The starting design is an 84-residue minibinder that rests its second and fourth helices against the target, a nucleic acid/nucleotide deaminase of a polymorphic toxin system from Actinokineospora.

Target sequence: MPDRRTSDGVRDKTTGHVHHDDWPAIGDRRDTPVVSGYHPRWSAVAEQGLIEVGLRKRNARFLSAHVEIQVAAMMIATGRREVELTINHRPCPDNAPYLGCGSALPRYLPTGYTLTIYGTTIDGQPTVLRAQGQR

Starting design: QSIEYAIKLLKKLLKNAEEKGYNDEEFMFLLFLFMDEILKKEKKRNKPEVAEIIDIVKREVQKEYGFDDSDLEILFKAFLEDDD

A model of the two together, with the target as the first chain:
Amino acid sequence: MPDRRTSDGVRDKTTGHVHHDDWPAIGDRRDTPVVSGYHPRWSAVAEQGLIEVGLRKRNARFLSAHVEIQVAAMMIATGRREVELTINHRPCPDNAPYLGCGSALPRYLPTGYTLTIYGTTIDGQPTVLRAQGQR
Amino acid sequence: QSIEYAIKLLKKLLKNAEEKGYNDEEFMFLLFLFMDEILKKEKKRNKPEVAEIIDIVKREVQKEYGFDDSDLEILFKAFLEDDD
Repeated sequence: MPDRRTSDGVRDKTTGHVHHDDWPAIGDRRDTPVVSGYHPRWSAVAEQGLIEVGLRKRNARFLSAHVEIQVAAMMIATGRREVELTINHRPCPDNAPYLGCGSALPRYLPTGYTLTIYGTTIDGQPTVLRAQGQR
Repeated sequence: QSIEYAIKLLKKLLKNAEEKGYNDEEFMFLLFLFMDEILKKEKKRNKPEVAEIIDIVKREVQKEYGFDDSDLEILFKAFLEDDD
């Protein structure tokens, strides 16, 4: 499991490893993990897509930097209907009026798309979130 | 009510989050919620006032936690835009 913590006051980036035989690399590097933070391609695509399915603009901006959301954008762009993703933390929760990844992913992913996310709690316990598209 | 008091509370929240082992997405979520709460309480804030608050919060967070400046800038600029 990836390390969730840092000792130097620098916050560890969330990283995700996609488990798919022919997963296209983000950018031009195939084996690079997906890293949290606003990605000029995938976060921009995801932000717009989240707005189109009805999320508030600030919610879409916030979620678009997340690993799970970047991966969902890549799934849609490449037609990859079933993807498994391992991340080094838990998916972000809802906090009204803002949706977290678990609520946003089914709205964003089209019907027939499933993203399964294996995460880790702060105590090291495994988590599973299965997001089935309902767009 | 003052921005100085709000910054004190933010620093306490971030210190507790660090002790709990929050990662960058969890810290960014706390910053997002903090900004949302601050701006809800100020009913007629104009964009220069919001930009000033953003600048203050960015400086305090960057000073202590080493966040990526571009990620902070991109997220916080959403508070200068319409939420509709």

The binder's acidic D24, E25 and E26 sit among the target's R11, T14, H89 and R90. Further along helix 2, F29 and F32 lean on target F62, while helix 4 runs past target Y38, R58 and R61. Every structure and every change in binding here is computed, not measured. Each step mutates the baseline, the best binder so far.

## Step 1: F29G/Y65F

F29 rests on target F62 and N95, and Y65 grazes target G9 and R11. Is F29G/Y65F a stronger binder than the start?

Yes, it is predicted to be stronger, and it becomes the baseline. G29 hardly reaches F62, while the backbone of F65 hydrogen-bonds to R11. Removing a ring may let helix 2 settle differently, though either mutation could be responsible.

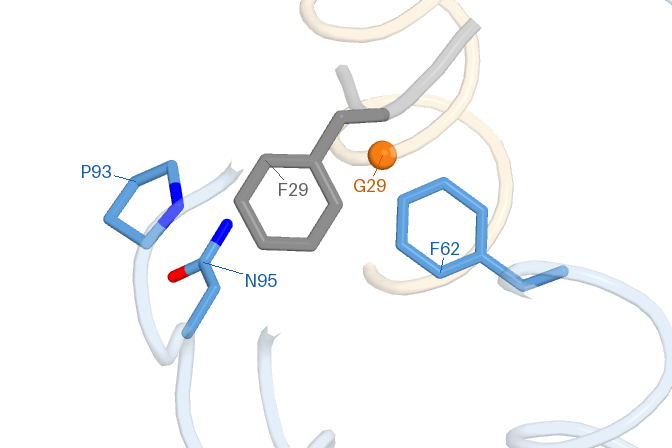
F29G beside target F62 and N95, with the old side chain gray, the new orange and target residues blue. Throughout, dashed lines are the polar contacts of just the one model drawn; only those that persist from model to model count as bonds in the text.

## Step 2: K63W/D71Y

K63 has no lasting contact, whereas D71 forms a salt bridge with target K13 and bonds to the backbone of target Y38. Should we keep or toss K63W/D71Y?

Toss it; predicted binding worsens. W63 finds no partner, and Y71 lies against target S36, G37 and A65. That packing probably cannot repay the lost polar bonds.

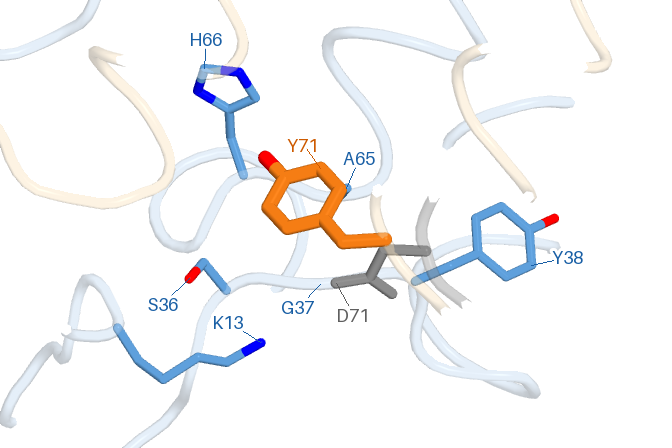
D71Y among target K13, S36, G37 and Y38.

## Step 3: N23P/F27Y

N23 hydrogen-bonds to target T14, and F27 leans on target R11. Is N23P/F27Y better, worse or the same as the baseline?

Worse, by prediction. P23 touches target H89 but cannot supply the T14 bond, and Y27 still leans on R11. Binder D24 also lets go of target K13 and S36, which may contribute.

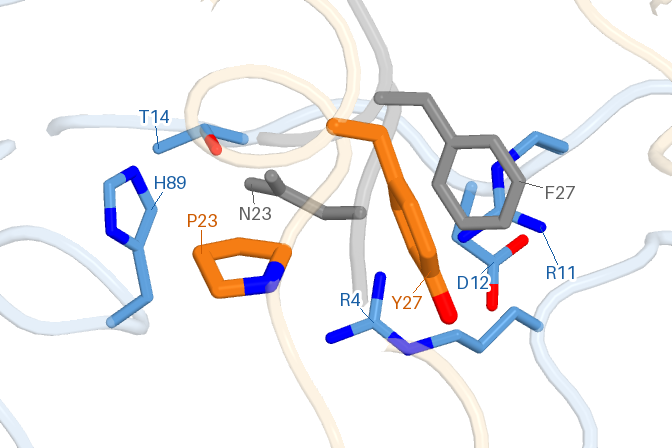
N23P/F27Y near target R11, T14 and H89.

## Step 4: L39N/F65L

L39 brushes target R58, and F65 bonds through its backbone to target R11. Would you call L39N/F65L better, worse or a tie?

Far worse, as modelled. N39 still brushes R58, but L65 loses its bond, and binder E18 and F27 release R11 too. The ring at 65 may help organize the binder around this arginine.

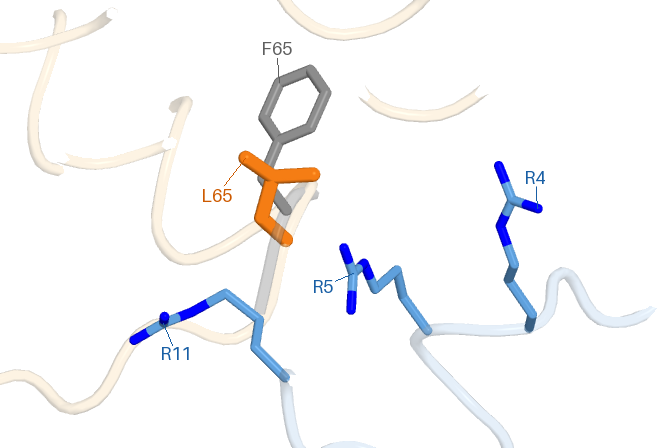
F65L near target R4, R5 and R11.

## Step 5: L33V/D82H

L33 contacts target N95 and Y98, while D82 skims target K57. Would L33V/D82H disrupt binding?

No, it enhances predicted binding, and both mutations carry forward. V33 keeps Y98, and H82 rests on K57 with a backbone bond to target R58. Binder D84 also engages target R56 and K57. A better-anchored tail, the shorter valine or both may explain the gain.

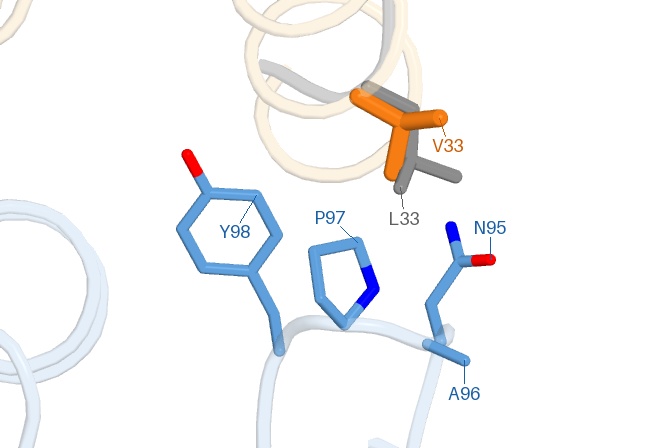
L33V beside target N95, P97 and Y98.

## Step 6: N23P/D24Q/L75F

N23 bonds to target T14 and H89, D24 pairs with target R11, and L75 touches target R61 and A65. Does N23P/D24Q/L75F bind more strongly than the baseline?

Yes, it is computed to, and it becomes the new baseline. P23 nestles against target K13 and H89, Q24 bonds backbone to backbone with target D12, and F75 only grazes target F62. Proline may brace the start of helix 2, but it also featured in step 3's loss, so its companions seem to matter.

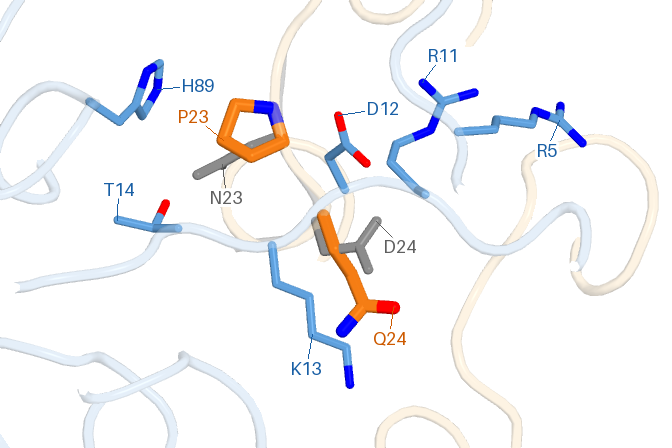
N23P/D24Q among target D12, K13, T14 and H89.

## Step 7: P23E/Q24R/D71E

P23 and Q24 lie against target K13, and D71 pairs with its charge. Is P23E/Q24R/D71E one to keep or toss?

Toss it; predicted binding falls sharply and the binder shifts. E23 gains a salt bridge with target R4, but R24 puts a positive charge beside K13, and the longer E71 loses its bridge. Disturbing the surroundings of that lysine is the likely cost.

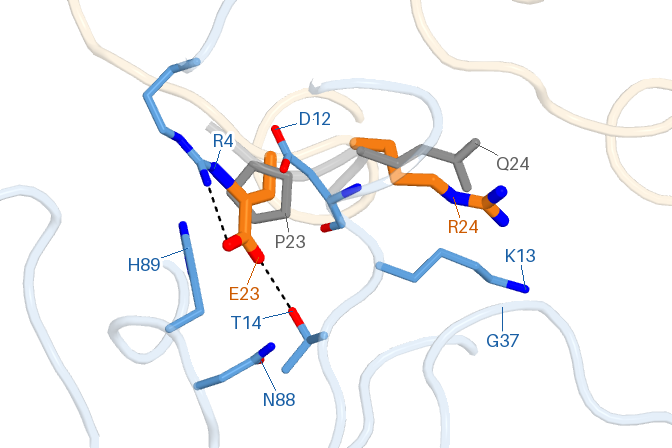
P23E/Q24R near target R4, K13 and H89.

## Step 8: F27Y/D84E

F27 touches target R11, and D84 bonds to the backbones of target K57 and R58. Does F27Y/D84E leave binding better, worse or the same?

Worse, in the prediction. Y27 adds a hydrogen bond to R11, but E84 loses the one to R58, perhaps because glutamate is too long. F27Y has now appeared in two losses, so it may share the blame.

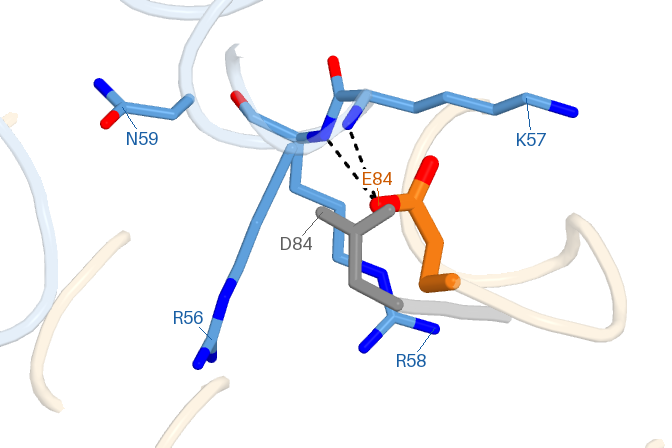
D84E beside target R56, K57 and R58.

## Step 9: G29S/F32R/E81L

G29 grazes target F62 and Y98, F32 fits among those rings and target R58 and N59, and E81 pairs with target R61. How would you tag G29S/F32R/E81L: better, worse or tie?

Far worse, by prediction, and no reliable bound arrangement emerges, so there are no new contacts to read. Plausibly, arginine suits an aromatic site bordered by R58 poorly, and leucine cannot replace a salt bridge.

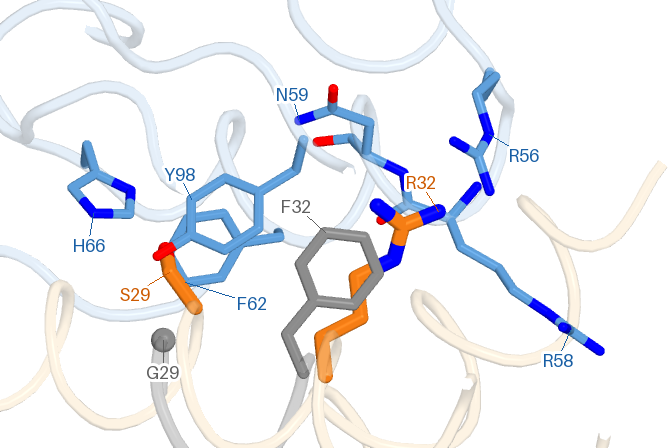
G29S/F32R laid onto the baseline's pose, near target R58, F62 and Y98.

## Step 10: P23N/E25R/F32I

P23 touches target K13 and H89, E25 bonds to target T14 and S36, and F32 spans target R58, N59, F62 and Y98. Would P23N/E25R/F32I disrupt binding?

Yes, modelled binding suffers badly and the binder moves. N23 bonds to H89 and R25 pairs with target E68, but R25 abandons S36, and I32 no longer reaches R58 or N59. A new salt bridge apparently cannot offset the poorer fit.

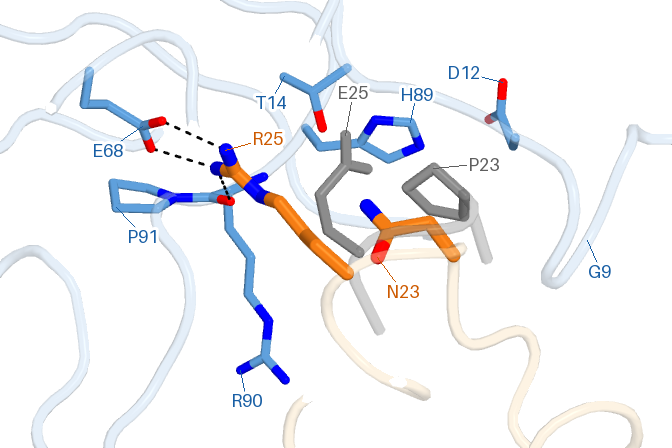
P23N/E25R near target T14, E68 and H89.

## Step 11: Q24L/E25Q

Q24 shares a backbone bond with target D12, and E25 bonds to target T14 and S36. Is Q24L/E25Q stronger than the baseline?

No, it is predicted to be much weaker. L24 still touches target R11 and K13, and Q25 touches target S36 and H66, but those hydrogen bonds vanish. Filling the space seems insufficient in this polar patch.

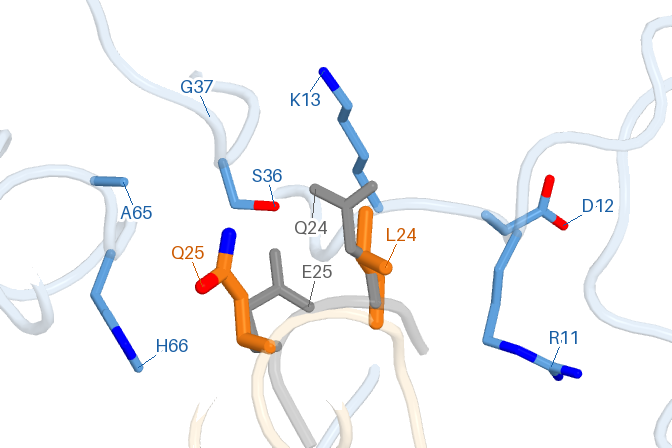
Q24L/E25Q among target D12, K13, S36 and H66.

## Step 12: E26Q/F65W

E26 bonds to target H89 and pairs with target R90, while F65 holds target R11 through its backbone. Do we keep E26Q/F65W or toss it?

Toss it; expected binding is far poorer. Neutral Q26 reaches the R90 backbone but forfeits the salt bridge. W65 stays on R11, yet binder F27 comes off it. Lost charge and added bulk could each contribute.

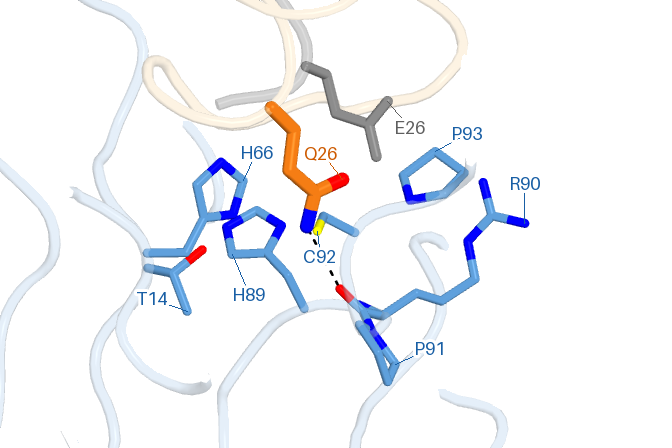
E26Q beside target H66, H89 and R90.

## Step 13: M28K/V33L

M28 lies against target F62, and V33 against target Y98. Is M28K/V33L better, worse or the same for binding?

Much worse, as computed. K28 scarcely meets F62, and L33 regains target N95. A charged tip probably suits the aromatic surface less than methionine does, although undoing part of step 5 may also hurt.

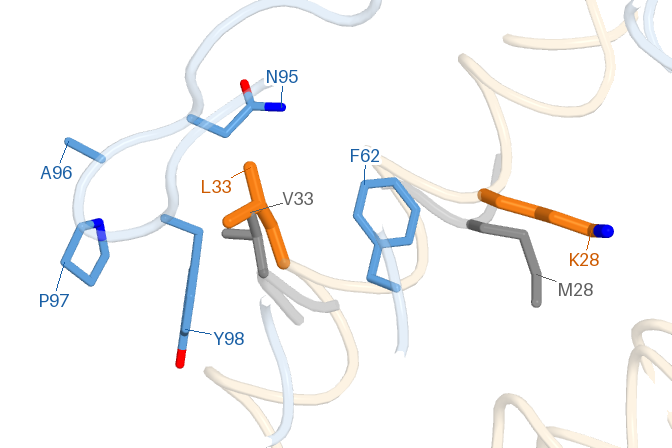
M28K/V33L near target F62, N95 and Y98.

## Step 14: Y22D/M28L/K63F

Y22 covers target H89 and I122, M28 meets target F62, and K63 skims target R5. Better, worse or a tie for Y22D/M28L/K63F?

Worse, the prediction says. L28 retains F62 and F63 makes no stable contact, while the small D22 leaves H89 and only grazes I122. Losing the tyrosine ring is the likeliest cause.

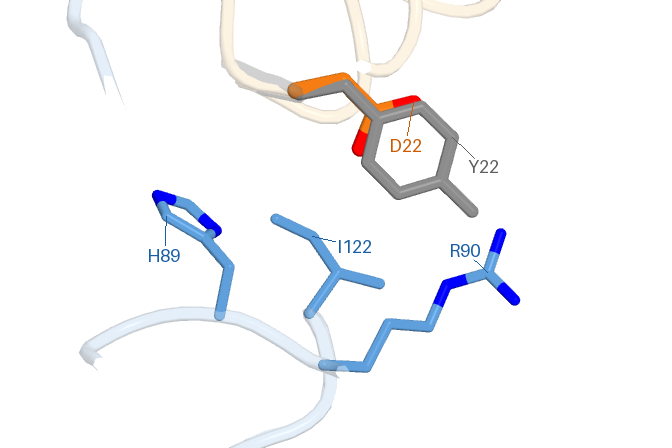
Y22D beside target H89, R90 and I122.

## Step 15: Y22E/P23S/F79L

Y22 and P23 both rest on target H89, and F79 on target R58. Would Y22E/P23S/F79L upset binding?

Yes, predicted binding drops steeply and the pose changes. S23 keeps H89, but E22 trades its packing for a backbone bond to target R11, and L79 retains only a backbone bond to R58. Removing rings at two separate sites may unseat the binder.

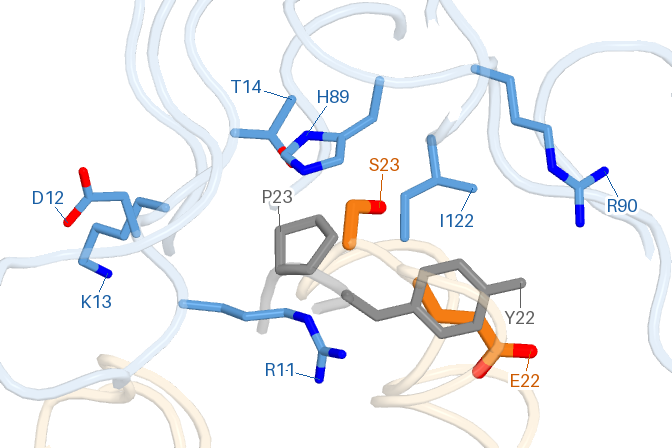
Y22E/P23S near target R11, H89 and I122.

## Step 16: V33M/E64Q

V33 touches target Y98, and the backbone of E64 bonds to target R5. Does V33M/E64Q make a stronger binder?

No, it is modelled as far weaker. M33 extends to target N95, Q64 loses its bond, and binder E18 gives up salt bridges to target R5 and R11. Less negative charge near those arginines, or extra length at 33, could be responsible.

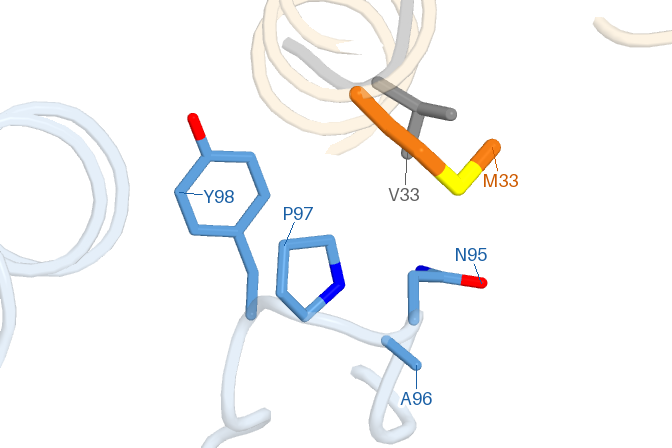
V33M beside target N95, P97 and Y98.

## What this target wants

The best design comes from step 6 and carries N23P/D24Q/F29G/L33V/Y65F/L75F/D82H. It is predicted to bind far better than the start, with a confidently modelled interface.

Final design: QSIEYAIKLLKKLLKNAEEKGYPQEEFMGLLFVFMDEILKKEKKRNKPEVAEIIDIVKREVQKEFGFDDSDLEIFFKAFLEHDD

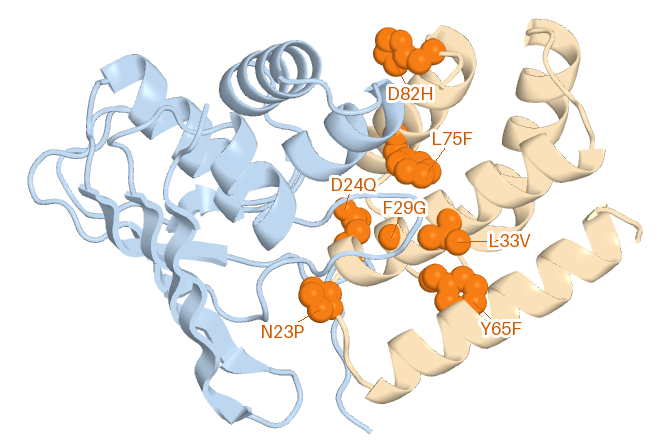
The final complex, with the target pale blue, the binder pale orange and side chains that differ from the start as orange spheres.

The predictions favor well-placed acids against this basic surface: binder E18 for target R5 and R11, E26 for target R90, D71 for target K13, and E81 for target R61. Binder Q24 and E25 supply hydrogen bonds around target D12, T14 and S36, while H82 and D84 fasten the tail to target K57 and R58.

They also favor aromatic and nonpolar packing: binder Y22 and P23 on target H89, F27 on target R11, and M28, F32 and a compact V33 across target F62 and Y98. Binder position 29 can do without a side chain, and 65 fares best in designs with phenylalanine.

Because mutations always come in groups here, the cautions are inferences. The predictions argue against positive charge at binder positions 24, 25, 28 and 32, neutralizing E25 or E26, removing the Y22 ring, and enlarging the side chains at 27, 33, 71 or 84.